A binder for this site on an actinomycete pyridoxamine 5'-phosphate oxidase had to cope with mixed chemistry. The surface combined a methionine-rich patch, exposed backbone around glycines, a proline-bearing loop and scattered charges, so burying its greasy parts risked burying polar groups without partners. All the structures and outcomes here came from a model's predictions, and none was measured at the bench.

The target sequence was: MTHTSWAAFEKAEPEFAAAVQARFAQYPHHVLATLRKDGSPRVAGLNVDIRGGELWLGMMAGSMKARDLQRDPRFALHTNPGEGETMPDGDVRISGRAVELVDPPELHRYAEETETPHPFHLFYADLTEVVRITVQGDDLVVRSWTPDHGLRTQRRGNDDEPPREDPAPGA

The starting 72-residue minibinder was: GIEDLNFEEALSQIDEVLAEILEYGKDGNSNIIFMAQQFFAEAYDPDTKEDNAKLLLKAARGYLKVVERKAQ

Backbone model:
Amino acid sequence: MTHTSWAAFEKAEPEFAAAVQARFAQYPHHVLATLRKDGSPRVAGLNVDIRGGELWLGMMAGSMKARDLQRDPRFALHTNPGEGETMPDGDVRISGRAVELVDPPELHRYAEETETPHPFHLFYADLTEVVRITVQGDDLVVRSWTPDHGLRTQRRGNDDEPPREDPAPGA
Amino acid sequence: GIEDLNFEEALSQIDEVLAEILEYGKDGNSNIIFMAQQFFAEAYDPDTKEDNAKLLLKAARGYLKVVERKAQ
Repeated sequence: MTHTSWAAFEKAEPEFAAAVQARFAQYPHHVLATLRKDGSPRVAGLNVDIRGGELWLGMMAGSMKARDLQRDPRFALHTNPGEGETMPDGDVRISGRAVELVDPPELHRYAEETETPHPFHLFYADLTEVVRITVQGDDLVVRSWTPDHGLRTQRRGNDDEPPREDPAPGA
Repeated sequence: GIEDLNFEEALSQIDEVLAEILEYGKDGNSNIIFMAQQFFAEAYDPDTKEDNAKLLLKAARGYLKVVERKAQ
């Protein structure tokens, strides 16, 4: 099974990926959800980094979120929702599996490039889904991407009508 | 060294290191404040044990050196 990297996502949907990356860049820290040993959810803040074609999740050595991911790699990531009326830029949600980078030369290179002190845990994302939710006029706009179905756009107004799906580009 | 500390000693030293880190964050550097908050939250997580605390102390001391170097 192939790893769905940030680079693969970006190649498939360069404009959508740029919008997602720009939203992460608005704040330095975001929210990660992991699974505890008993399957219950944990949420924690973290910095994320998009570098060298990967989405990186760096974690303190000894942290519980790192132990969660080492046991069960499934994660969800949500952008910092921000404050006040400037939030019409929307939210981003990313789901995937975290893959730990354990190779010492690669960890040292990453630490030098990012000035990250040892010891730490480093994971890259195998992406399963990327969702961006925005408001455009009266519509809530949900854009979702997976490797299987590509990019879909659905709109919902502030009435009782069901959601509408945008036509495929070029139709 | 860190390996000789018990759990309470490791937590006490984390608290001291975090106080130093937070002095560098007083000018509103949100990433420094965020990192100190994460070290605190991990150190006092109910699941954290002695071995976790020792690793967190090592990481916190390393982070303090980074912020000290950047302040020069």

The binder met the target with its second and third helices and the loop between them. Every substitution below was in the binder, and each candidate was compared with the reference, meaning the best design up to that point.

F39M, E42R and L56F together ranked far lower than the starting design. Binder Phe39 and Leu56 had rested against target Met60, while Glu42 paired with target Lys65 and hydrogen-bonded to the backbone of Met64. The candidate had no reliable placement. Arginine facing lysine was a plausible cause, although the reshaped hydrophobic side chains could also have contributed.

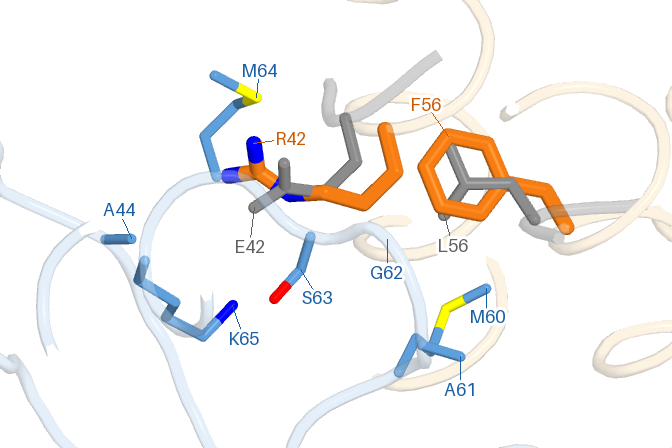
E42R and L56F near target Met60, Met64 and Lys65, with old side chains gray, new ones orange and target residues blue. Each close-up shows one of several predicted models, with close polar atoms joined by dashes; some don't hold up in repeat predictions, and the text doesn't count them.

Combining M35V, E42L and L55S gave a much poorer predicted binder, again without a dependable pose. Leucine could not reproduce the salt bridge or hydrogen bond of Glu42. Serine also offered less surface than Leu55 had laid over target Ala61 and Gly62, whereas binder Met35 had only grazed target Asn47 and Met60.

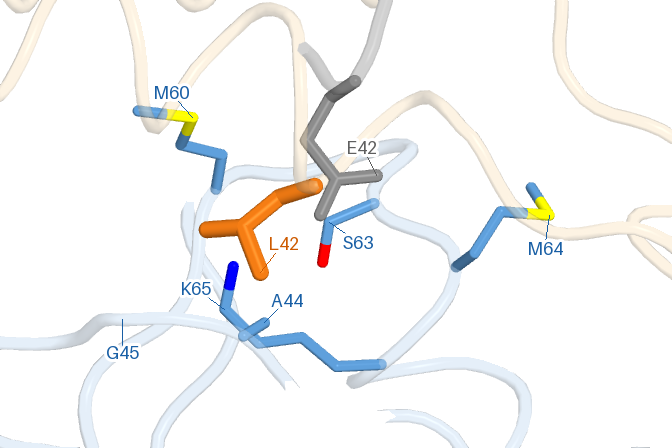
E42L, laid onto the earlier design's pose, beside target Ser63, Met64 and Lys65.

E42L with N52H was predicted to destabilize the complex severely, and the model could not settle on an arrangement. Besides removing the acid again, it replaced binder Asn52, which had hydrogen-bonded to the backbone of target Gly62 and touched Met64. A rigid imidazole may have fitted poorly so close to the backbone.

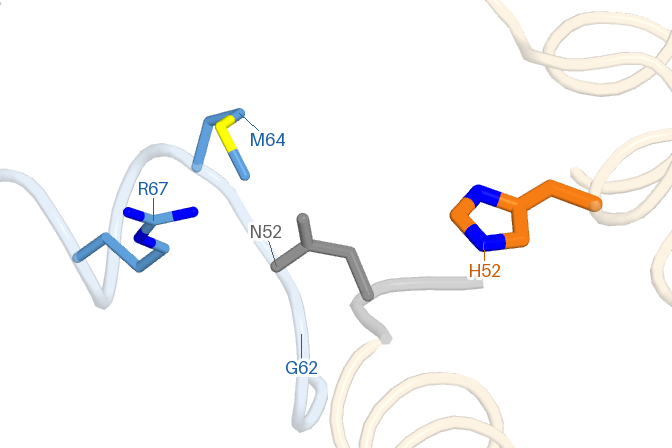
N52H, overlaid on the earlier design's pose, with target Gly62, Met64 and Arg67.

The pair Q38Y and N52W also ranked far lower. In the binder's second helix, Gln38 had lain against target Gly45 and Met60. Both substitutions put large rings where smaller amides had approached target glycines, so crowding was a reasonable guess, but there was no trustworthy pose to confirm it.

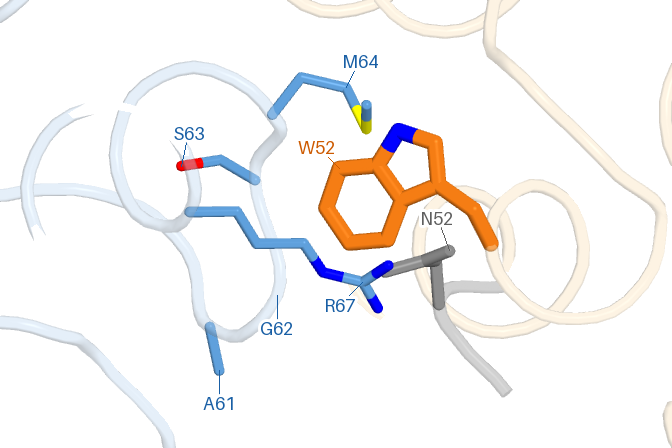
N52W beside target Gly62, Met64 and Arg67.

N31Q plus E42R made a far poorer predicted binder. Glutamine lengthened the binder amide that had hydrogen-bonded to target Asn47, and arginine again reversed the charge facing target Lys65. No convincing complex emerged. The charge reversal looked the harsher change, though it was not tested alone.

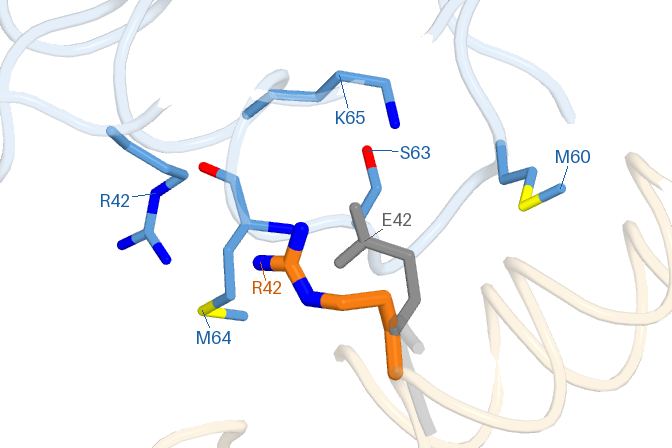
E42R, placed on the earlier design's pose, near target Met64 and Lys65.

With D47N and K70Y, the ranking dropped sharply and the binder's position became uncertain. Its loop residue Asp47 had formed a salt bridge with target Arg42, and Lys70 in its third helix another with target Glu115. Neutral replacements could preserve neither, which suggested that one or both pairings helped locate the binder.

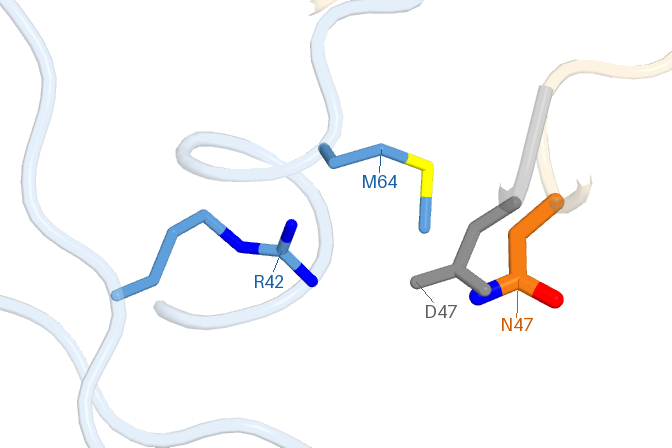
D47N with target Arg42 and Met64.

F34M, E42K and Y63H were together predicted to be strongly destabilizing, leaving no credible pose. The ring of binder Phe34 had covered target His29, Gly45 and Leu46, a flat contact that flexible methionine might struggle to copy. Lysine brought another positive charge toward target Lys65, while binder Tyr63 had merely brushed target Pro117.

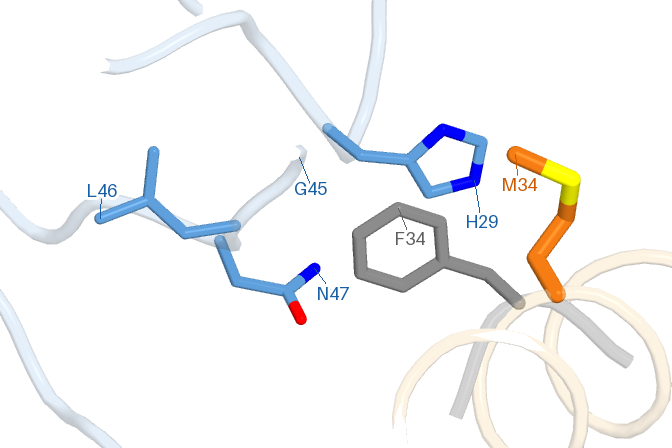
F34M, superimposed on the earlier design's pose, among target His29, Gly45, Leu46 and Asn47.

N31E with G62S ranked higher and became the reference. Binder Glu31 kept the hydrogen bond to target Asn47 and added one to His29, plausibly through its longer reach and accepting carboxylate. Binder Gly62 had hardly met target Pro117, but serine sat against it and hydrogen-bonded to the backbone of His118. Binder Met35 also settled onto target Met60, while Asn52 lost touch with target Met64. Either substitution could have supplied the gain.

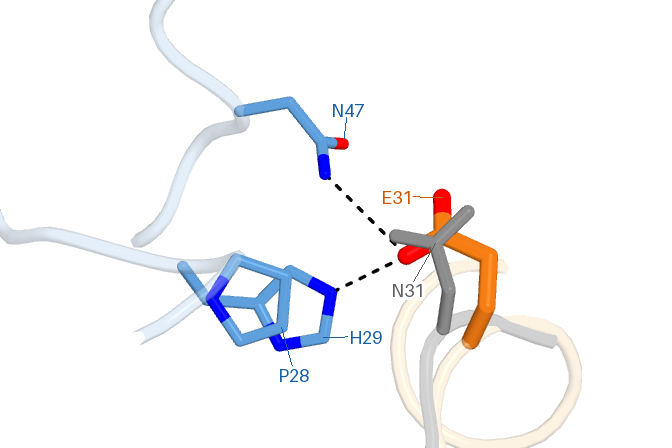
N31E beside target Pro28, His29 and Asn47.

On that background, F34E and S62N produced a much poorer predicted binder. Binder Glu34 touched only target His29, giving up Gly45 and Leu46, and nearby Glu31 lost its hydrogen bonds. Binder Asn62 still bonded to the target His118 backbone but left Pro117. New contacts from binder Gln38 to target Asn47 and binder Tyr63 to Pro117 apparently could not compensate.

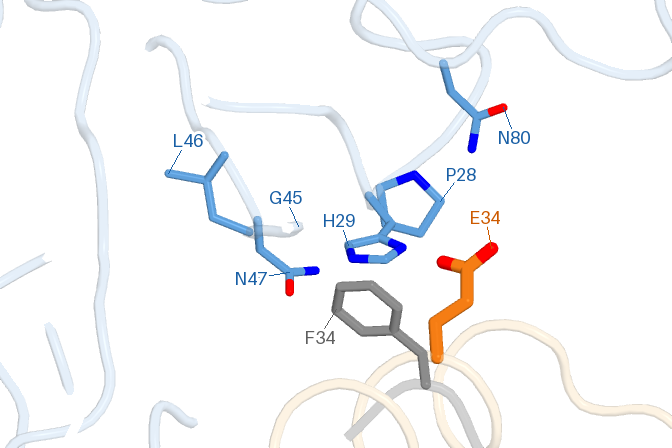
F34E with target His29, Gly45, Leu46 and Asn47.

F39A and L55Y ranked far below the reference. Binder Ala39 still reached target Met60, and Tyr55 kept target Ala61 but lost Gly62. Binder Gln38 and Leu56 both came away from Met60, although Ala59 gained contact with it and Gln38 bonded to the target Gly45 backbone. The likeliest reading was a looser enclosure around the methionine.

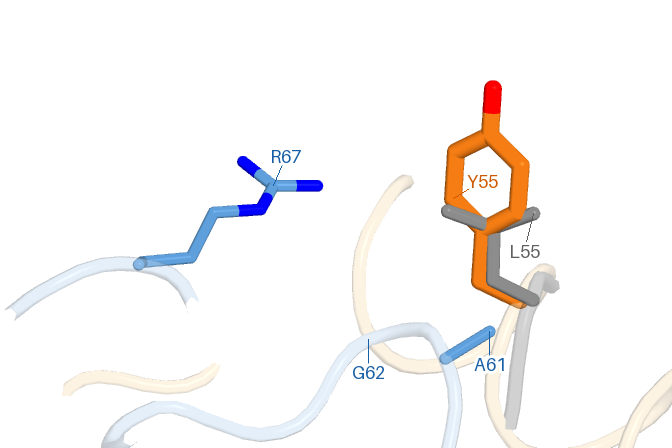
L55Y near target Ala61, Gly62 and Arg67.

A large predicted destabilization followed F34Y and L56F. Binder Tyr34 exchanged packing against target Leu46 for a hydrogen bond to its backbone, and Phe56 added target Ser63 to its contacts with Met60 and Gly62. However, the binder shifted, pulling Met35 and Gln38 off target Met60 and Asn52 out of its packing with target Gly62. The extra bulk seemed to cost more than the new contacts returned.

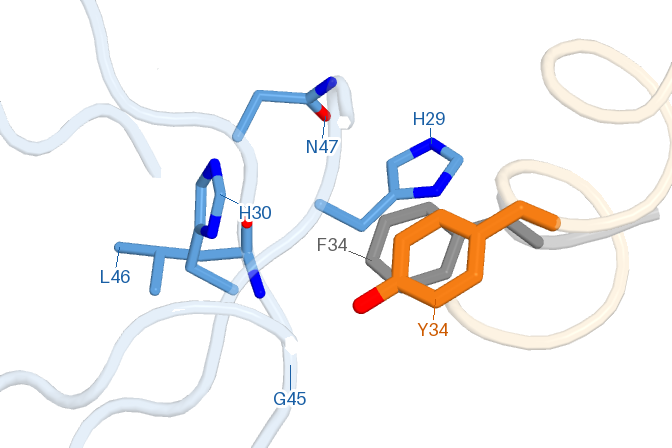
F34Y among target His29, Gly45 and Leu46.

F34S combined with E42Y ranked far lower, with no well-defined binding mode. Serine removed the ring over target His29, Gly45 and Leu46, and tyrosine removed the charge that complemented target Lys65. Either loss might have been enough.

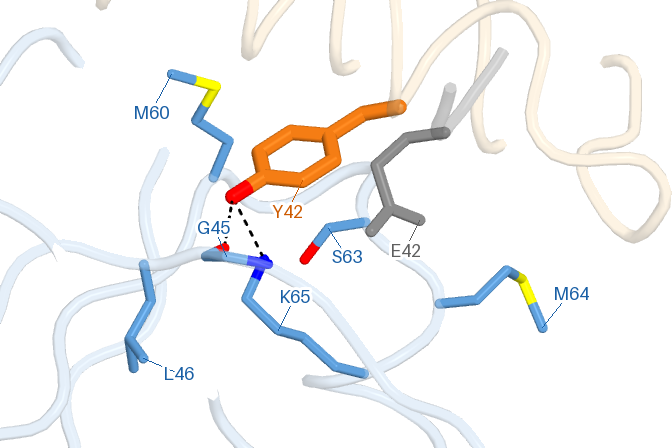
E42Y near target Ser63, Met64 and Lys65.

K58I and V66H, both in the third helix, were predicted to stabilize the complex and were carried forward. Isoleucine retained the contact that lysine had made with target Pro119, and neighbouring binder Ala59 joined it. Histidine kept valine's contact with target Pro117 and extended to Glu115, although binder Ser62 stopped packing against Pro117. An uncharged side chain on one proline and a broad ring on the other plausibly suited this loop.

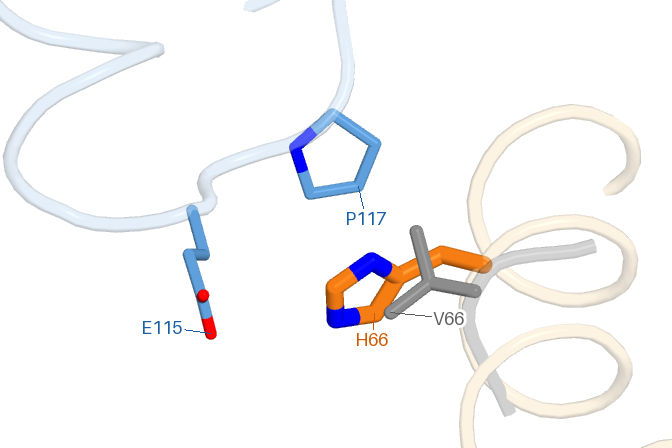
V66H beside target Glu115 and Pro117.

D45F, D47F and I58L gave a far poorer predicted binder that could not be placed with confidence. Both binder aspartates had paired with target Arg42 while leaning on Met64. Phenylalanines might have suited the methionine, but could not balance the arginine's charge. That seemed a likelier problem than swapping isoleucine for leucine at target Pro119.

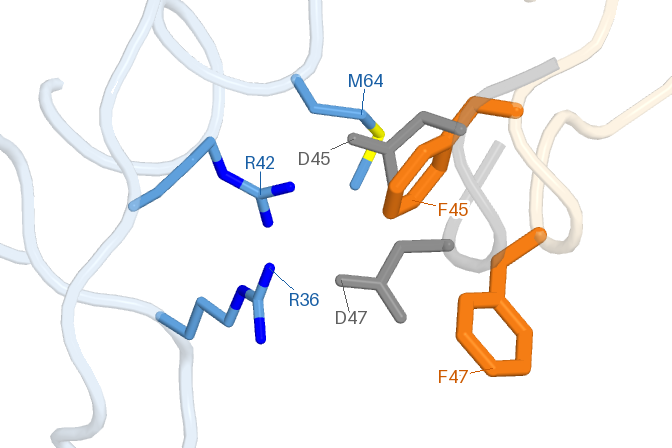
D45F and D47F with target Arg36, Arg42 and Met64.

E20Q, F40K and N52D together ranked higher, giving a new reference. Binder positions 20 and 40 had no persistent target contact before or after. Asp52 traded asparagine's hydrogen bond to the target Gly62 backbone for a salt bridge with Arg67, and packed against Gly62 and Met64. That charge pairing was the most visible explanation, though indirect effects from the other substitutions remained possible.

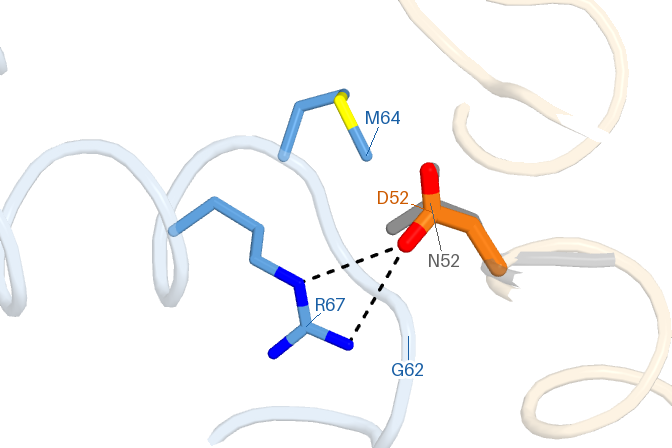
N52D among target Gly62, Met64 and Arg67.

The combination of E31S, F39Q and E42K was predicted to destabilize the complex greatly, and yielded no reliable pose. Serine was probably too short to bridge target His29 and Asn47, glutamine put a polar group against Met60, and lysine confronted Lys65. Their separate costs could not be resolved.

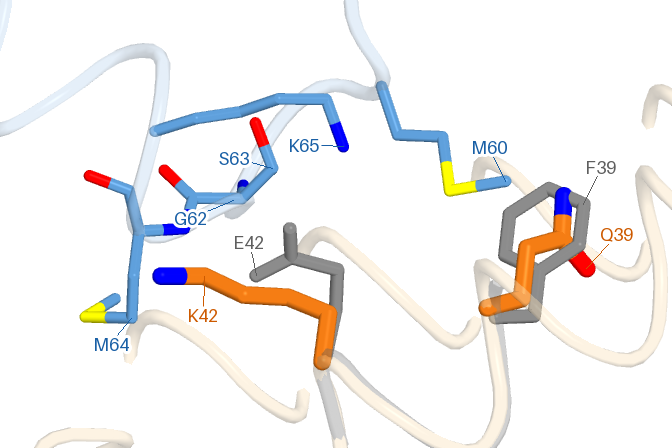
E42K and F39Q, mapped onto the earlier design's pose, near target Met60, Met64 and Lys65.

M35P with Q38E ranked lower than the reference. Binder Glu38 kept target Gly45 and gained a salt bridge to Lys65, and binder Asp47 gained one to target Arg36. Yet positions 35 and 38 both left target Met60, Glu31 lost its hydrogen bonds, and Asp52 came off target Gly62. Proline may have distorted the second helix, and the added charge pairs did not rescue the candidate.

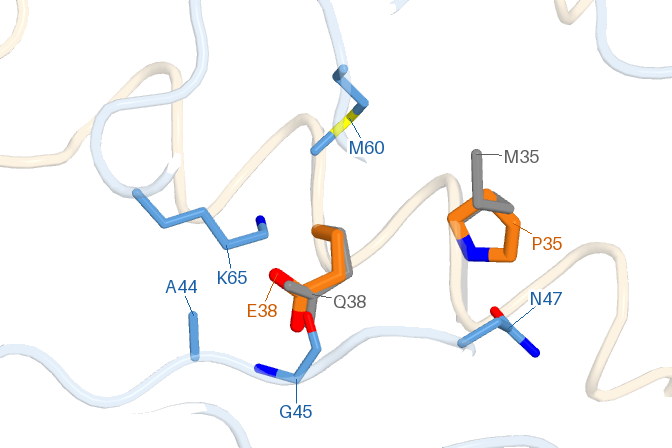
Q38E and M35P near target Gly45, Asn47, Met60 and Lys65.

D52N and H66L made a poorer predicted binder. Binder Asn52 recovered its hydrogen bond to the target Gly62 backbone but gave up Arg67 and Met64. Leu66 retained target Pro117 without reaching Glu115, and binder Ala59 lost target Pro119. This was consistent with aspartate and histidine being useful, without separating their contributions.

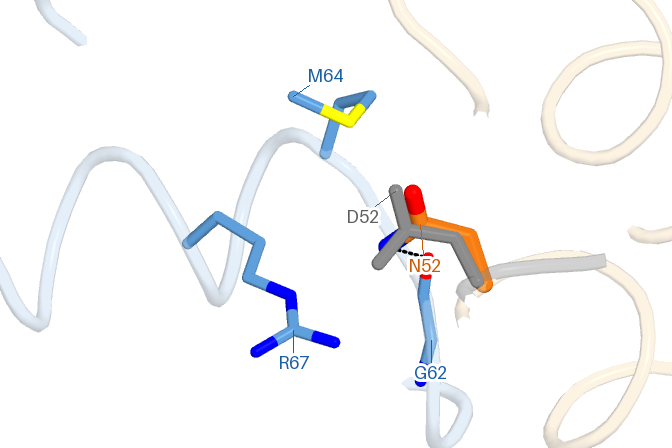
D52N beside target Gly62, Met64 and Arg67.

The best design overall therefore carried E20Q, N31E, F40K, N52D, K58I, G62S and V66H. It ranked far higher than the start, with a confidently predicted interface.

Its sequence was: GIEDLNFEEALSQIDEVLAQILEYGKDGNSEIIFMAQQFKAEAYDPDTKEDDAKLLLIAARSYLKHVERKAQ

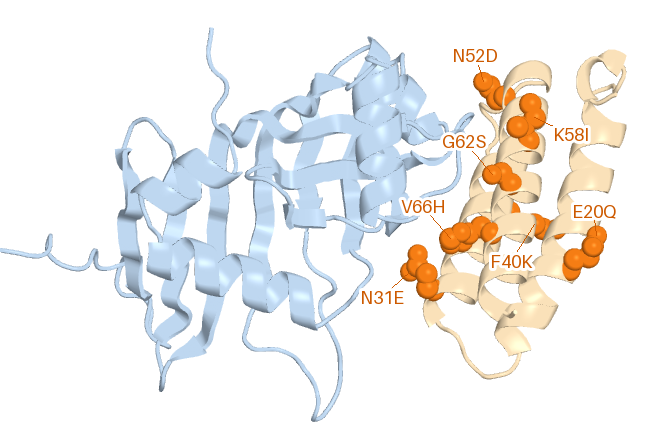
The whole final complex, with the target pale blue, the binder pale orange and side chains that differ from the start as orange spheres.

The predictions favored a closely fitted centre, with binder Met35, Gln38, Phe39 and Leu56 around target Met60, Phe34 over His29, Gly45 and Leu46, and Leu55 over Ala61 and Gly62. Around that centre they favored binder acids: Glu42 for target Lys65 and the Met64 backbone, Asp45 and Asp47 for Arg42, Asp52 for Arg67, and Glu31 for His29 and Asn47. Along the target's proline loop, the preferred design placed Ile58 and Ala59 on Pro119, a serine at 62 for the His118 backbone, His66 across Pro117 and Glu115, and Lys70 opposite Glu115.

Since substitutions always came in groups, the warnings applied to combinations. Every candidate that replaced binder Glu42 or Phe34 ranked far lower, as did those that neutralized the loop aspartates or put rings at 52, 55 or 56. The predictions thus favored keeping those side chains, avoiding proline in the second helix, and adding polar contacts only where the packing around target Met60 stayed intact.